# Mutations in a minibinder against a nuclear transport factor 2 family protein

The target is a nuclear transport factor 2 family protein from Actinomycetota.

Target sequence: MVLCELENALSKDLEEVTRVLNLYIDGAGNGNADCLWSAFHESARWFGSMDGLDYDIDKDGFTALMVETPGNPSSAKIVDIQIAGTAATATVKEEGFWETNSFTNFFTLAFLDGRWQITCKTFAQTGGSRA

Starting minibinder: SDEETAEALYAIYREARRKVENGEGGGKSPDELKDEYLAILEEYKKDPSLSKDVKRLIFQVKEVVKDAARRKKRAMAAAQ

The predicted pose of the binder on its target:
């Protein structure tokens, strides 16, 4: 009984975390601001490096960037999700996000205000770059 | 050319980050520095001959500079 309830709760959490990651994929891939706003916590940040620039950028900044320079949602693959209670991590790899550019994105998520939200994306450009 | 423009954009990026983040703006606030660099970047956006890649770089630099100013303002407020 208790174990069955725990398995059902974990299955629901996995579904919701996956849905939130797909909101990221669609938001960044299509330049969809509403998807990005829905996926990310109010105080979320992106940290990483790409095209010779170092990023430490808030939600307003990364939303504006993706609206202006959308990627390709078909480039993305969720390769890992780990859930521990109200916290989660995930990895999304993007191959050909912008033409030949590839990224590995590490996410942290938290269950806050009755829903799963991404709190941070840390990323690296793993293929293609400006010379 | 695209390459000359990209080099200029990287130079703008490095200078803007240094002045904004390190407080090397000669008495200008983070927002004043940001607005000056954004004005320069807006002029580059007007060139229709730039490649898609370089046009993306303009937006990338623009957003990084805007965020650097926001971070600096928070750091200054927290230090008060």
């Amino acid at each position: 009984m208790v174990l069955c309830e725990l398995e059902n709760a974990l299955s629901k959490d996995l579904e919701e975390v996956t849905r939130v990651l797909n909101l990221y994929i669609d938001g960044a891939g299509n330049g969809n601001a509403d998807c990005l706003w829905s996926a990310f916590h109010e105080s979320a940040r992106w940290f990483g490096s790409m095209d010779g620039l170092d990023y430490d950028i808030d939600k307003d900044g990364f939303t504006a960037l993706m609206v202006e320079t959308p990627g390709n949602p078909s480039s993305a693959k969720i390769v890992d999700i780990q859930i521990a209670g109200t916290a989660a991590t995930a990895t999304v790899k993007e191959e050909g996000f912008w033409e030949t550019n590839s990224f590995t994105n590490f996410f942290t998520l938290a269950f806050l205000d009755g829903r799963w939200q991404i709190t941070c994306k840390t990323f690296a450009q793993t293929g293609g770059s400006r010379a | 050319s695209d390459e000359e423009t990209a080099e200029a954009l990287y130079a703008i990026y490095r200078e803007a980050r240094r002045k904004v983040e390190n407080g090397e703006g000669g008495g200008k606030s983070p927002d004043e520095l940001k607005d000056e660099y954004l004005a320069i970047l807006e002029e580059y956006k007007k060139d229709p001959s730039l490649s898609k890649d370089v046009k993306r770089l303009i937006f990338q630099v623009k957003e990084v500079v805007k965020d650097a100013a926001r971070r600096k303002k928070r750091a200054m407020a927290a230090a008060q």

All structures and binding changes described here are computed predictions, not laboratory measurements.

## Round 1: Tyr10Met

If Tyr10Met is made in the binder's first helix, binding is predicted to be comparable. Methionine still rests against target Gly52 and Leu53, but loses tyrosine's contact with target Arg130 and its hydrogen bond to the Asp51 backbone. The ring therefore seems dispensable. The starting design stays.

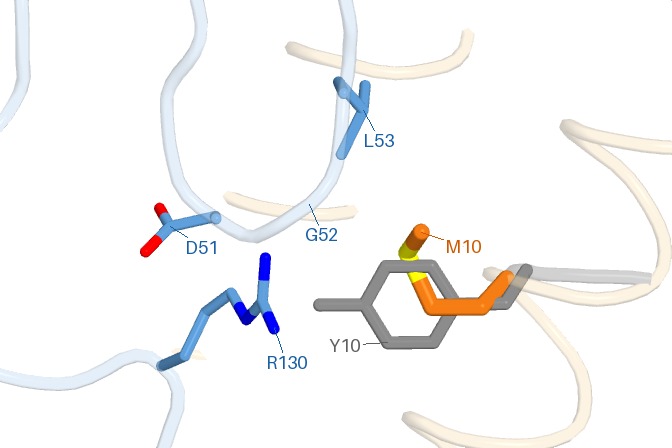
Tyr10Met, with the old side chain in gray, the new one in orange, and target Asp51, Gly52, Leu53 and Arg130 in blue. Here and below, any dashes link polar atoms that lie close in one sampled model; only those that persist from model to model count as bonds in the text.

## Round 2: Asp67Ser

The prediction for Asp67Ser, in helix 3, is a gain in affinity. Aspartate forms a salt bridge with target Arg45 but sits close to the negative Asp56 and Asp58. Serine keeps the contact with target Ile57 and carries no charge, so relief from repulsion probably outweighs the lost bridge. The mutation is kept.

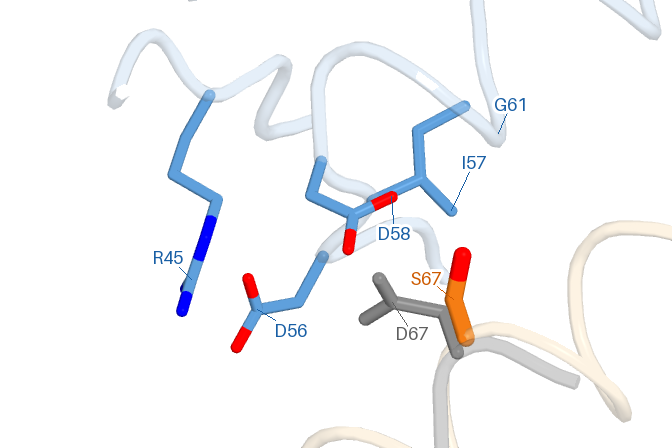
Asp67Ser beside target Arg45, Asp56, Ile57 and Asp58.

## Round 3: Val64Leu

Val64Leu helps predicted binding. At this helix 3 position, valine reaches only target Tyr55, while the longer leucine also meets Leu53 and Ile57. Fuller coverage of this hydrophobic patch likely explains the gain, even though binder Gln60 loses its hydrogen bond to target Asp51. Leu64 is carried forward.

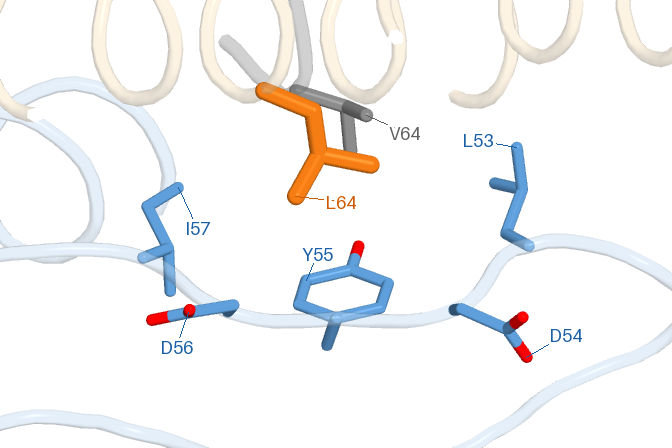
Val64Leu with target Leu53, Tyr55 and Ile57.

## Round 4: Tyr10Arg

Next is Tyr10Arg, which is expected to improve binding. Like tyrosine, arginine hydrogen-bonds to the target's Asp51 backbone and lies against Gly52 and Leu53, though a hydrogen bond to target Arg130 goes. Its positive charge may suit this acidic surface, and binder Gln60 regains its bond to target Asp51. Arg10 joins Leu64 and Ser67 in the best design so far.

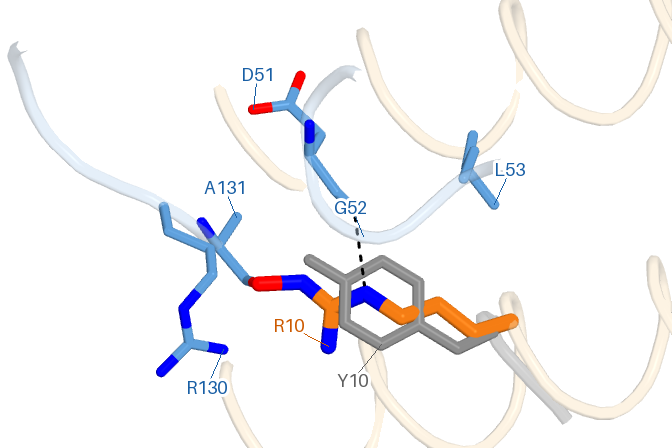
Tyr10Arg near target Asp51, Gly52, Leu53 and Arg130.

## Round 5: Arg71Lys

Versus the best design so far, the Arg71Lys variant is modelled as an equally good binder. Lysine preserves the salt bridge from helix 3 to target Asp56, without arginine's packing or backbone hydrogen bond there. This suggests that the charge pairing matters most. The binder keeps Arg71.

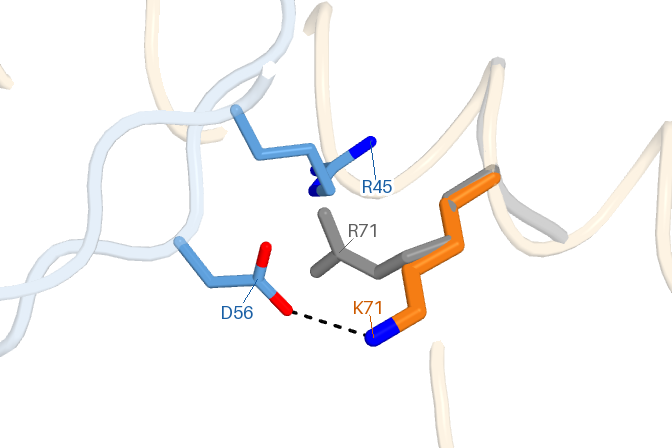
Arg71Lys with target Arg45 and Asp56.

## Round 6: Gln60Met

Swapped into the best design so far, Gln60Met impairs predicted binding. Glutamine, in helix 3, hydrogen-bonds to target Asp51 and Tyr55 and touches Leu53. Methionine instead meets target Met50, Leu65 and Trp98, while binder Val61 and Leu64 lose touch with target Leu53. The new hydrophobic contacts apparently cannot repay these losses, and Gln60 stays.

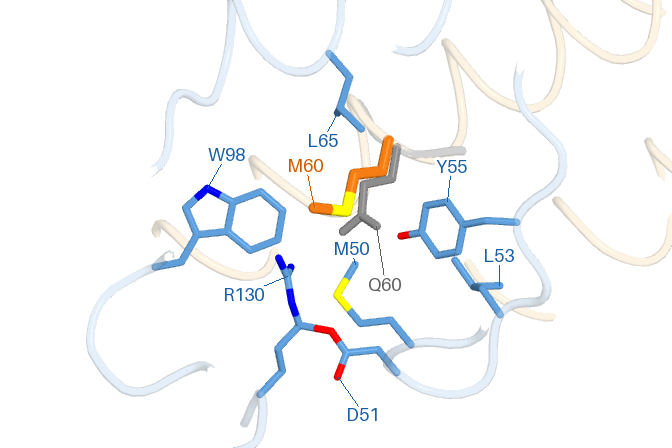
Gln60Met among target Met50, Asp51, Leu53, Tyr55, Leu65 and Trp98.

## Round 7: Ser67Arg

With Ser67Arg, binding is expected to be much poorer. Serine by now hydrogen-bonds to both the backbone and side chain of target Asp58. Arginine trades those bonds for salt bridges with target Asp56 and Asp58, but approaches the target's positive Arg45. With both charges nearby, a small neutral residue may fit best. Ser67 is retained.

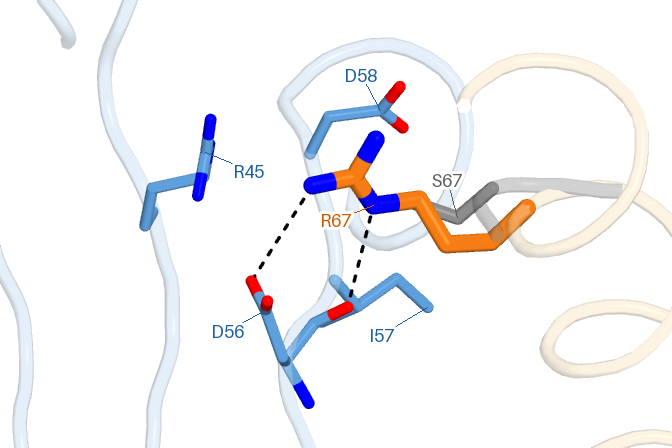
Ser67Arg beside target Arg45, Asp56, Ile57 and Asp58.

## Round 8: Leu64Val

For Leu64Val, the computed result is a large loss in affinity. Returning to valine leaves only the contact with target Tyr55, giving up Leu53 and Ile57. Binder Gln60 and Val61 also come away from target Leu53. This supports the idea that leucine's reach matters, and the reversal is dropped.

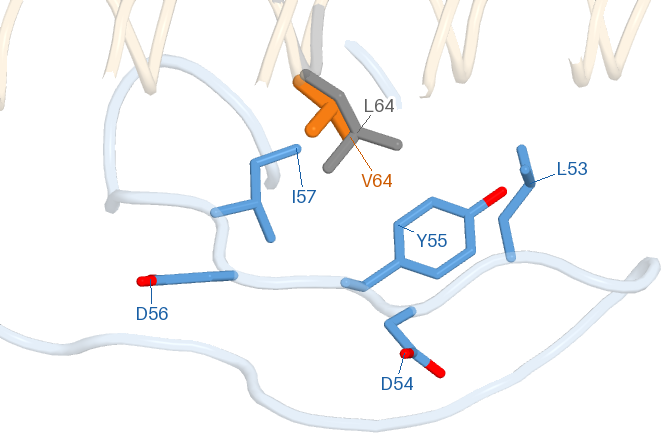
Leu64Val with target Leu53, Tyr55 and Ile57.

## Round 9: Tyr13Lys

The Tyr13Lys mutation in helix 1 sharply hurts modelled binding. Lysine still touches target Leu53, but tyrosine's hydrogen bond to the target's Asp54 backbone disappears, as does one from binder Arg17. The rigid ring and its hydroxyl may hold the helix against this strand in a way a flexible chain cannot. Tyr13 stays.

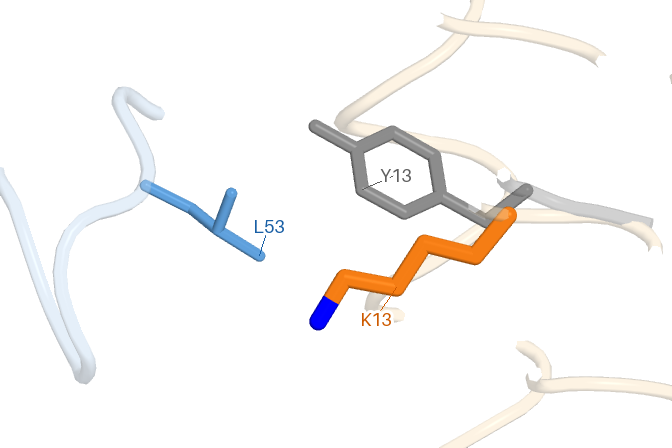
Tyr13Lys at target Leu53, with the old binder overlaid on the new pose.

## Round 10: Arg71Phe

Consider Arg71Phe: it is predicted to weaken binding. Phenylalanine only grazes target Arg45 and loses all of arginine's interactions with target Asp56. Since lysine keeps the salt bridge and is tolerated, the missing positive charge is the likely cause. The mutation is set aside.

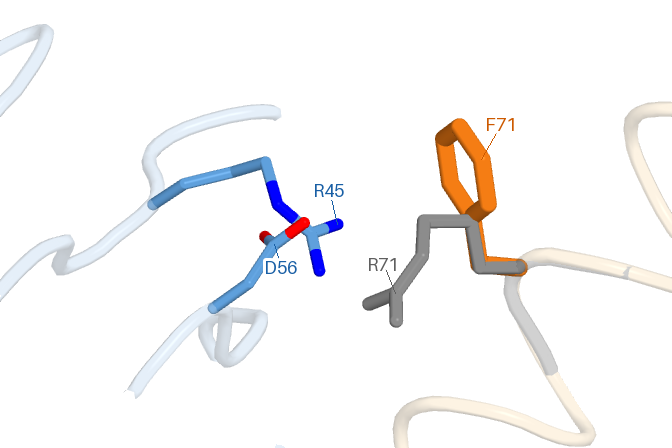
Arg71Phe with target Arg45 and Asp56.

## Round 11: Glu63Asp

Against the best design so far, the Glu63Asp variant is predicted to be a far weaker binder. The charge is unchanged, but the shorter side chain in helix 3 touches target Gly61 instead of Ala64. Binder Tyr13 and Arg17 also lose their hydrogen bonds to the target's Asp54 backbone, so the shortening may alter how the binder sits. Glu63 remains.

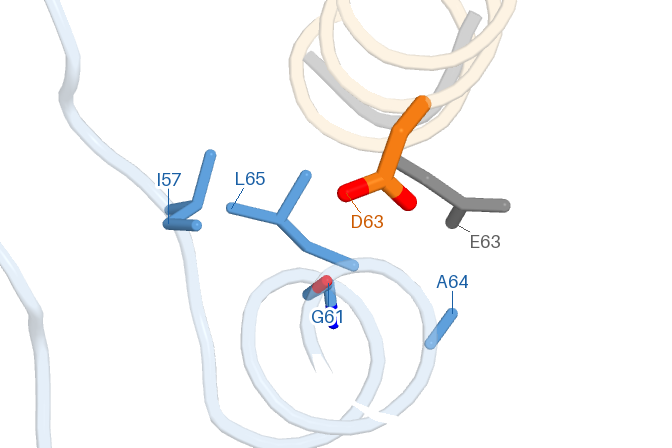
Glu63Asp near target Ile57, Gly61, Ala64 and Leu65.

## Round 12: Phe59Val

Placed in the best design so far, Phe59Val boosts computed binding. Phenylalanine in helix 3 lies against target Ala64, Leu65 and Glu68, whereas valine meets Glu68 and Thr69. Binder Arg56 regains a salt bridge with target Glu99, and binder Gln60 reaches target Trp98. Less bulk may let these neighbours settle closer. Val59 is carried forward.

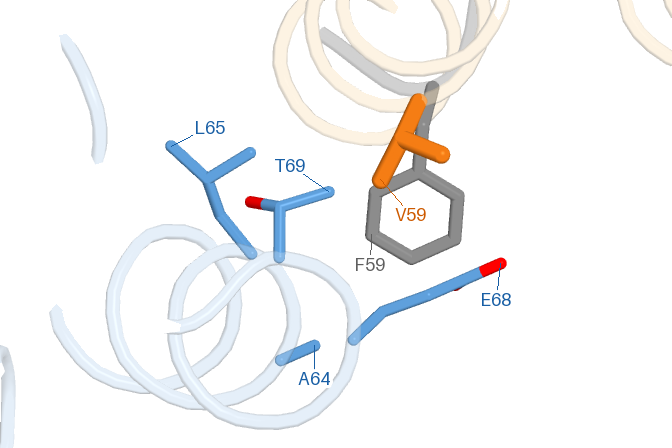
Phe59Val with target Ala64, Leu65, Glu68 and Thr69.

## Round 13: Asp53Ala

If Asp53Ala is made in helix 3, binding is expected to be about the same. Alanine removes a negative charge near target Glu99 and touches target Ala131. That repulsion seems to cost little, perhaps because Glu99 lies in a loop that can adjust. The binder keeps Asp53.

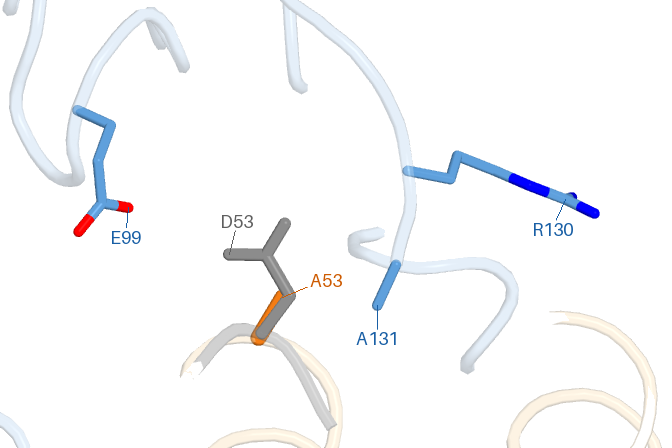
Asp53Ala near target Glu99, Arg130 and Ala131.

## Round 14: Ala39Glu

The prediction for Ala39Glu is no real difference in affinity. Neither residue makes a lasting contact with the target from this position in helix 2, which probably explains why the added charge matters so little. The mutation is not kept.

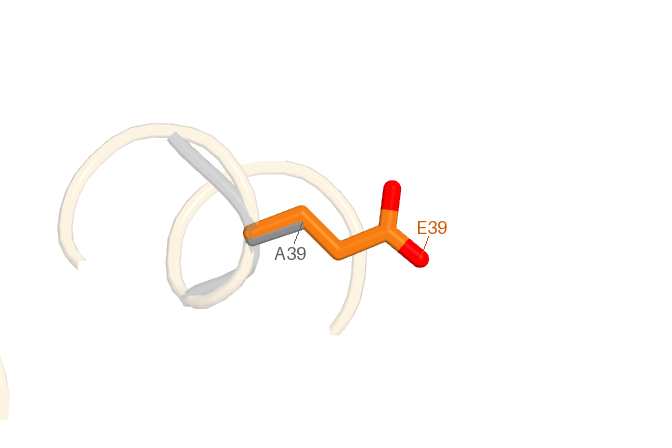
Ala39Glu, with no target residue close enough to be drawn.

## Round 15: Arg70Lys

Arg70Lys, in helix 3, greatly hurts predicted binding. Both residues form a salt bridge with target Asp58, so that contact alone does not explain the drop. Nearby, binder Ser67 shifts its hydrogen bond from the backbone of target Asp58 to that of Asp56. Arginine's longer reach and broad tip may support a geometry that lysine cannot. Arg70 stays.

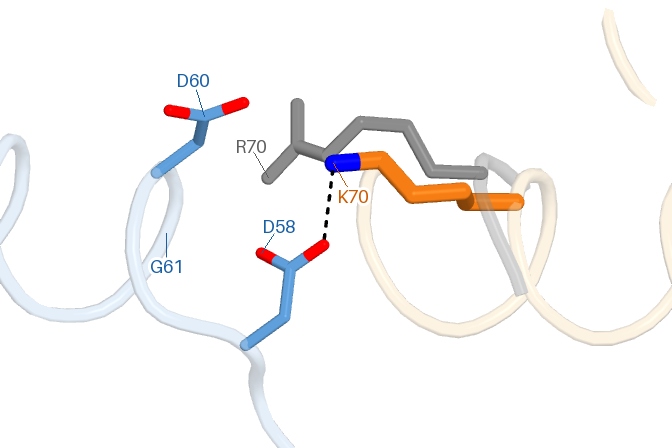
Arg70Lys beside target Asp58, Asp60 and Gly61.

## Round 16: Arg17His

Turning to Arg17His in helix 1, modelled binding is essentially unchanged. Arginine by now only brushes target Asp54, and histidine makes no consistent contact, so there seems little to lose. Binder Tyr13 also loses its bond to the target's Asp54 backbone, suggesting that this bond alone does not explain rounds 9 and 11. Arg17 is retained.

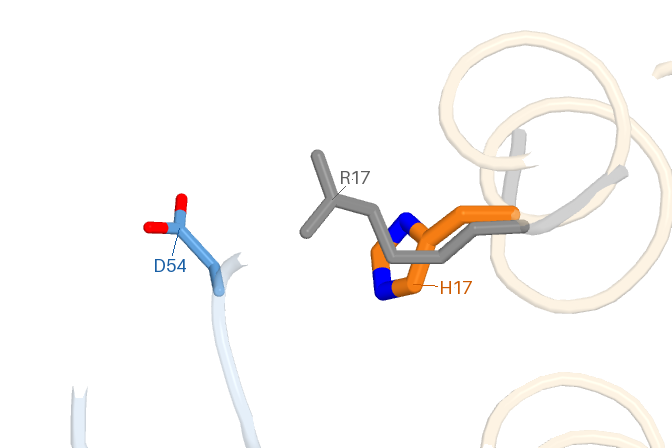
Arg17His with target Asp54.

## Round 17: Arg70Ala

Compared with the best design so far, the Arg70Ala variant is expected to bind far more weakly. Alanine scarcely reaches target Asp58 and cannot form arginine's salt bridge. The bridge from binder Arg56 to target Glu99 also goes. Together with the lysine result, this suggests that position 70 needs both arginine's charge and its shape. The mutation is dropped.

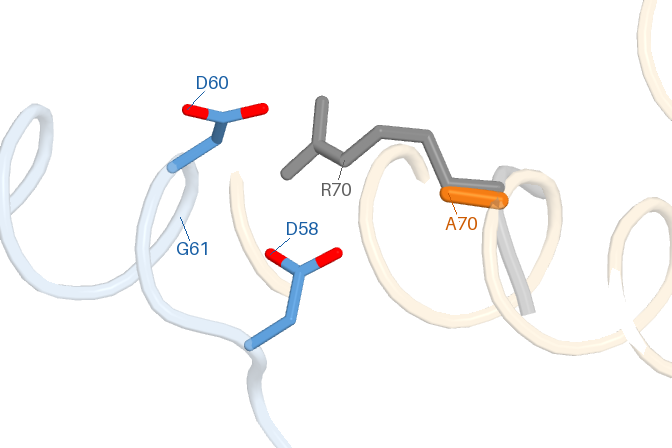
Arg70Ala beside target Asp58, Asp60 and Gly61.

## Round 18: Leu64Phe

Swapped into the best design so far, Leu64Phe severely impairs predicted binding. Phenylalanine touches target Leu53, Tyr55 and Ile57, as leucine does. However, binder Gln60 loses its hydrogen bond to target Asp51 and its contacts with Leu53 and Trp98. The ring is probably too bulky, where valine is too short. Leu64 stays.

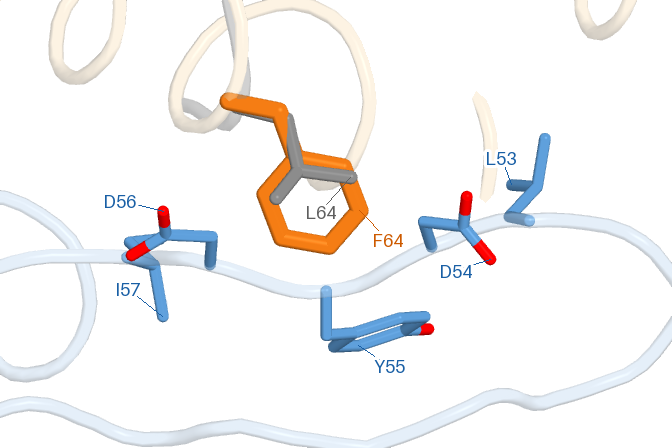
Leu64Phe with target Leu53, Tyr55 and Ile57.

## Tyr10Arg+Phe59Val+Val64Leu+Asp67Ser

The best design overall, reached in round 12, carries Tyr10Arg+Phe59Val+Val64Leu+Asp67Ser. It is predicted to bind far better than the starting design, and its interface is modelled with confidence.

Final sequence: SDEETAEALRAIYREARRKVENGEGGGKSPDELKDEYLAILEEYKKDPSLSKDVKRLIVQVKELVKSAARRKKRAMAAAQ

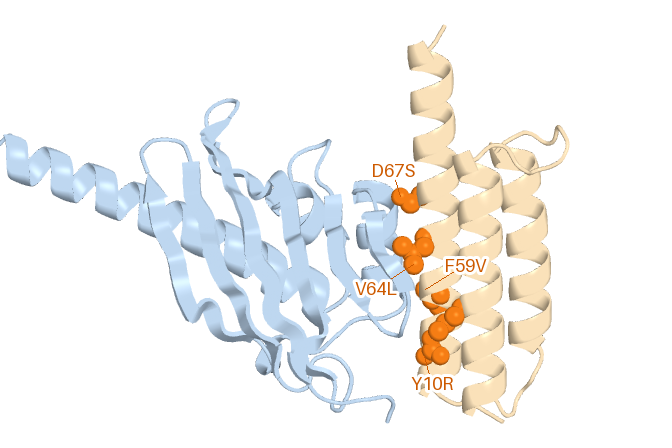
The final complex, with the target in pale blue, the binder in pale orange and the mutated side chains as orange spheres.

## What this target wants from a binder

The predictions favor an interface carried mainly by helix 3, with leucine at binder position 64 covering target Leu53, Tyr55 and Ile57. Around it, they favor glutamine at 60 to hydrogen-bond with target Asp51 and Tyr55, compact valine at 59, and glutamate over the shorter aspartate at 63.

Near target Asp56 and Asp58, they favor small, neutral serine at binder position 67, arginine specifically at 70, and either arginine or lysine at 71. In helix 1, they favor arginine at 10 and tyrosine at 13, both lying against target Leu53. The substitutions tried at binder positions 17, 39 and 53 make little predicted difference.

The predictions argue against a charged residue at 67, valine or phenylalanine at 64, lysine at 13, and hydrophobic replacements at 60 or 71. Even swaps that preserve charge, such as Glu63Asp and Arg70Lys, can carry a large predicted cost.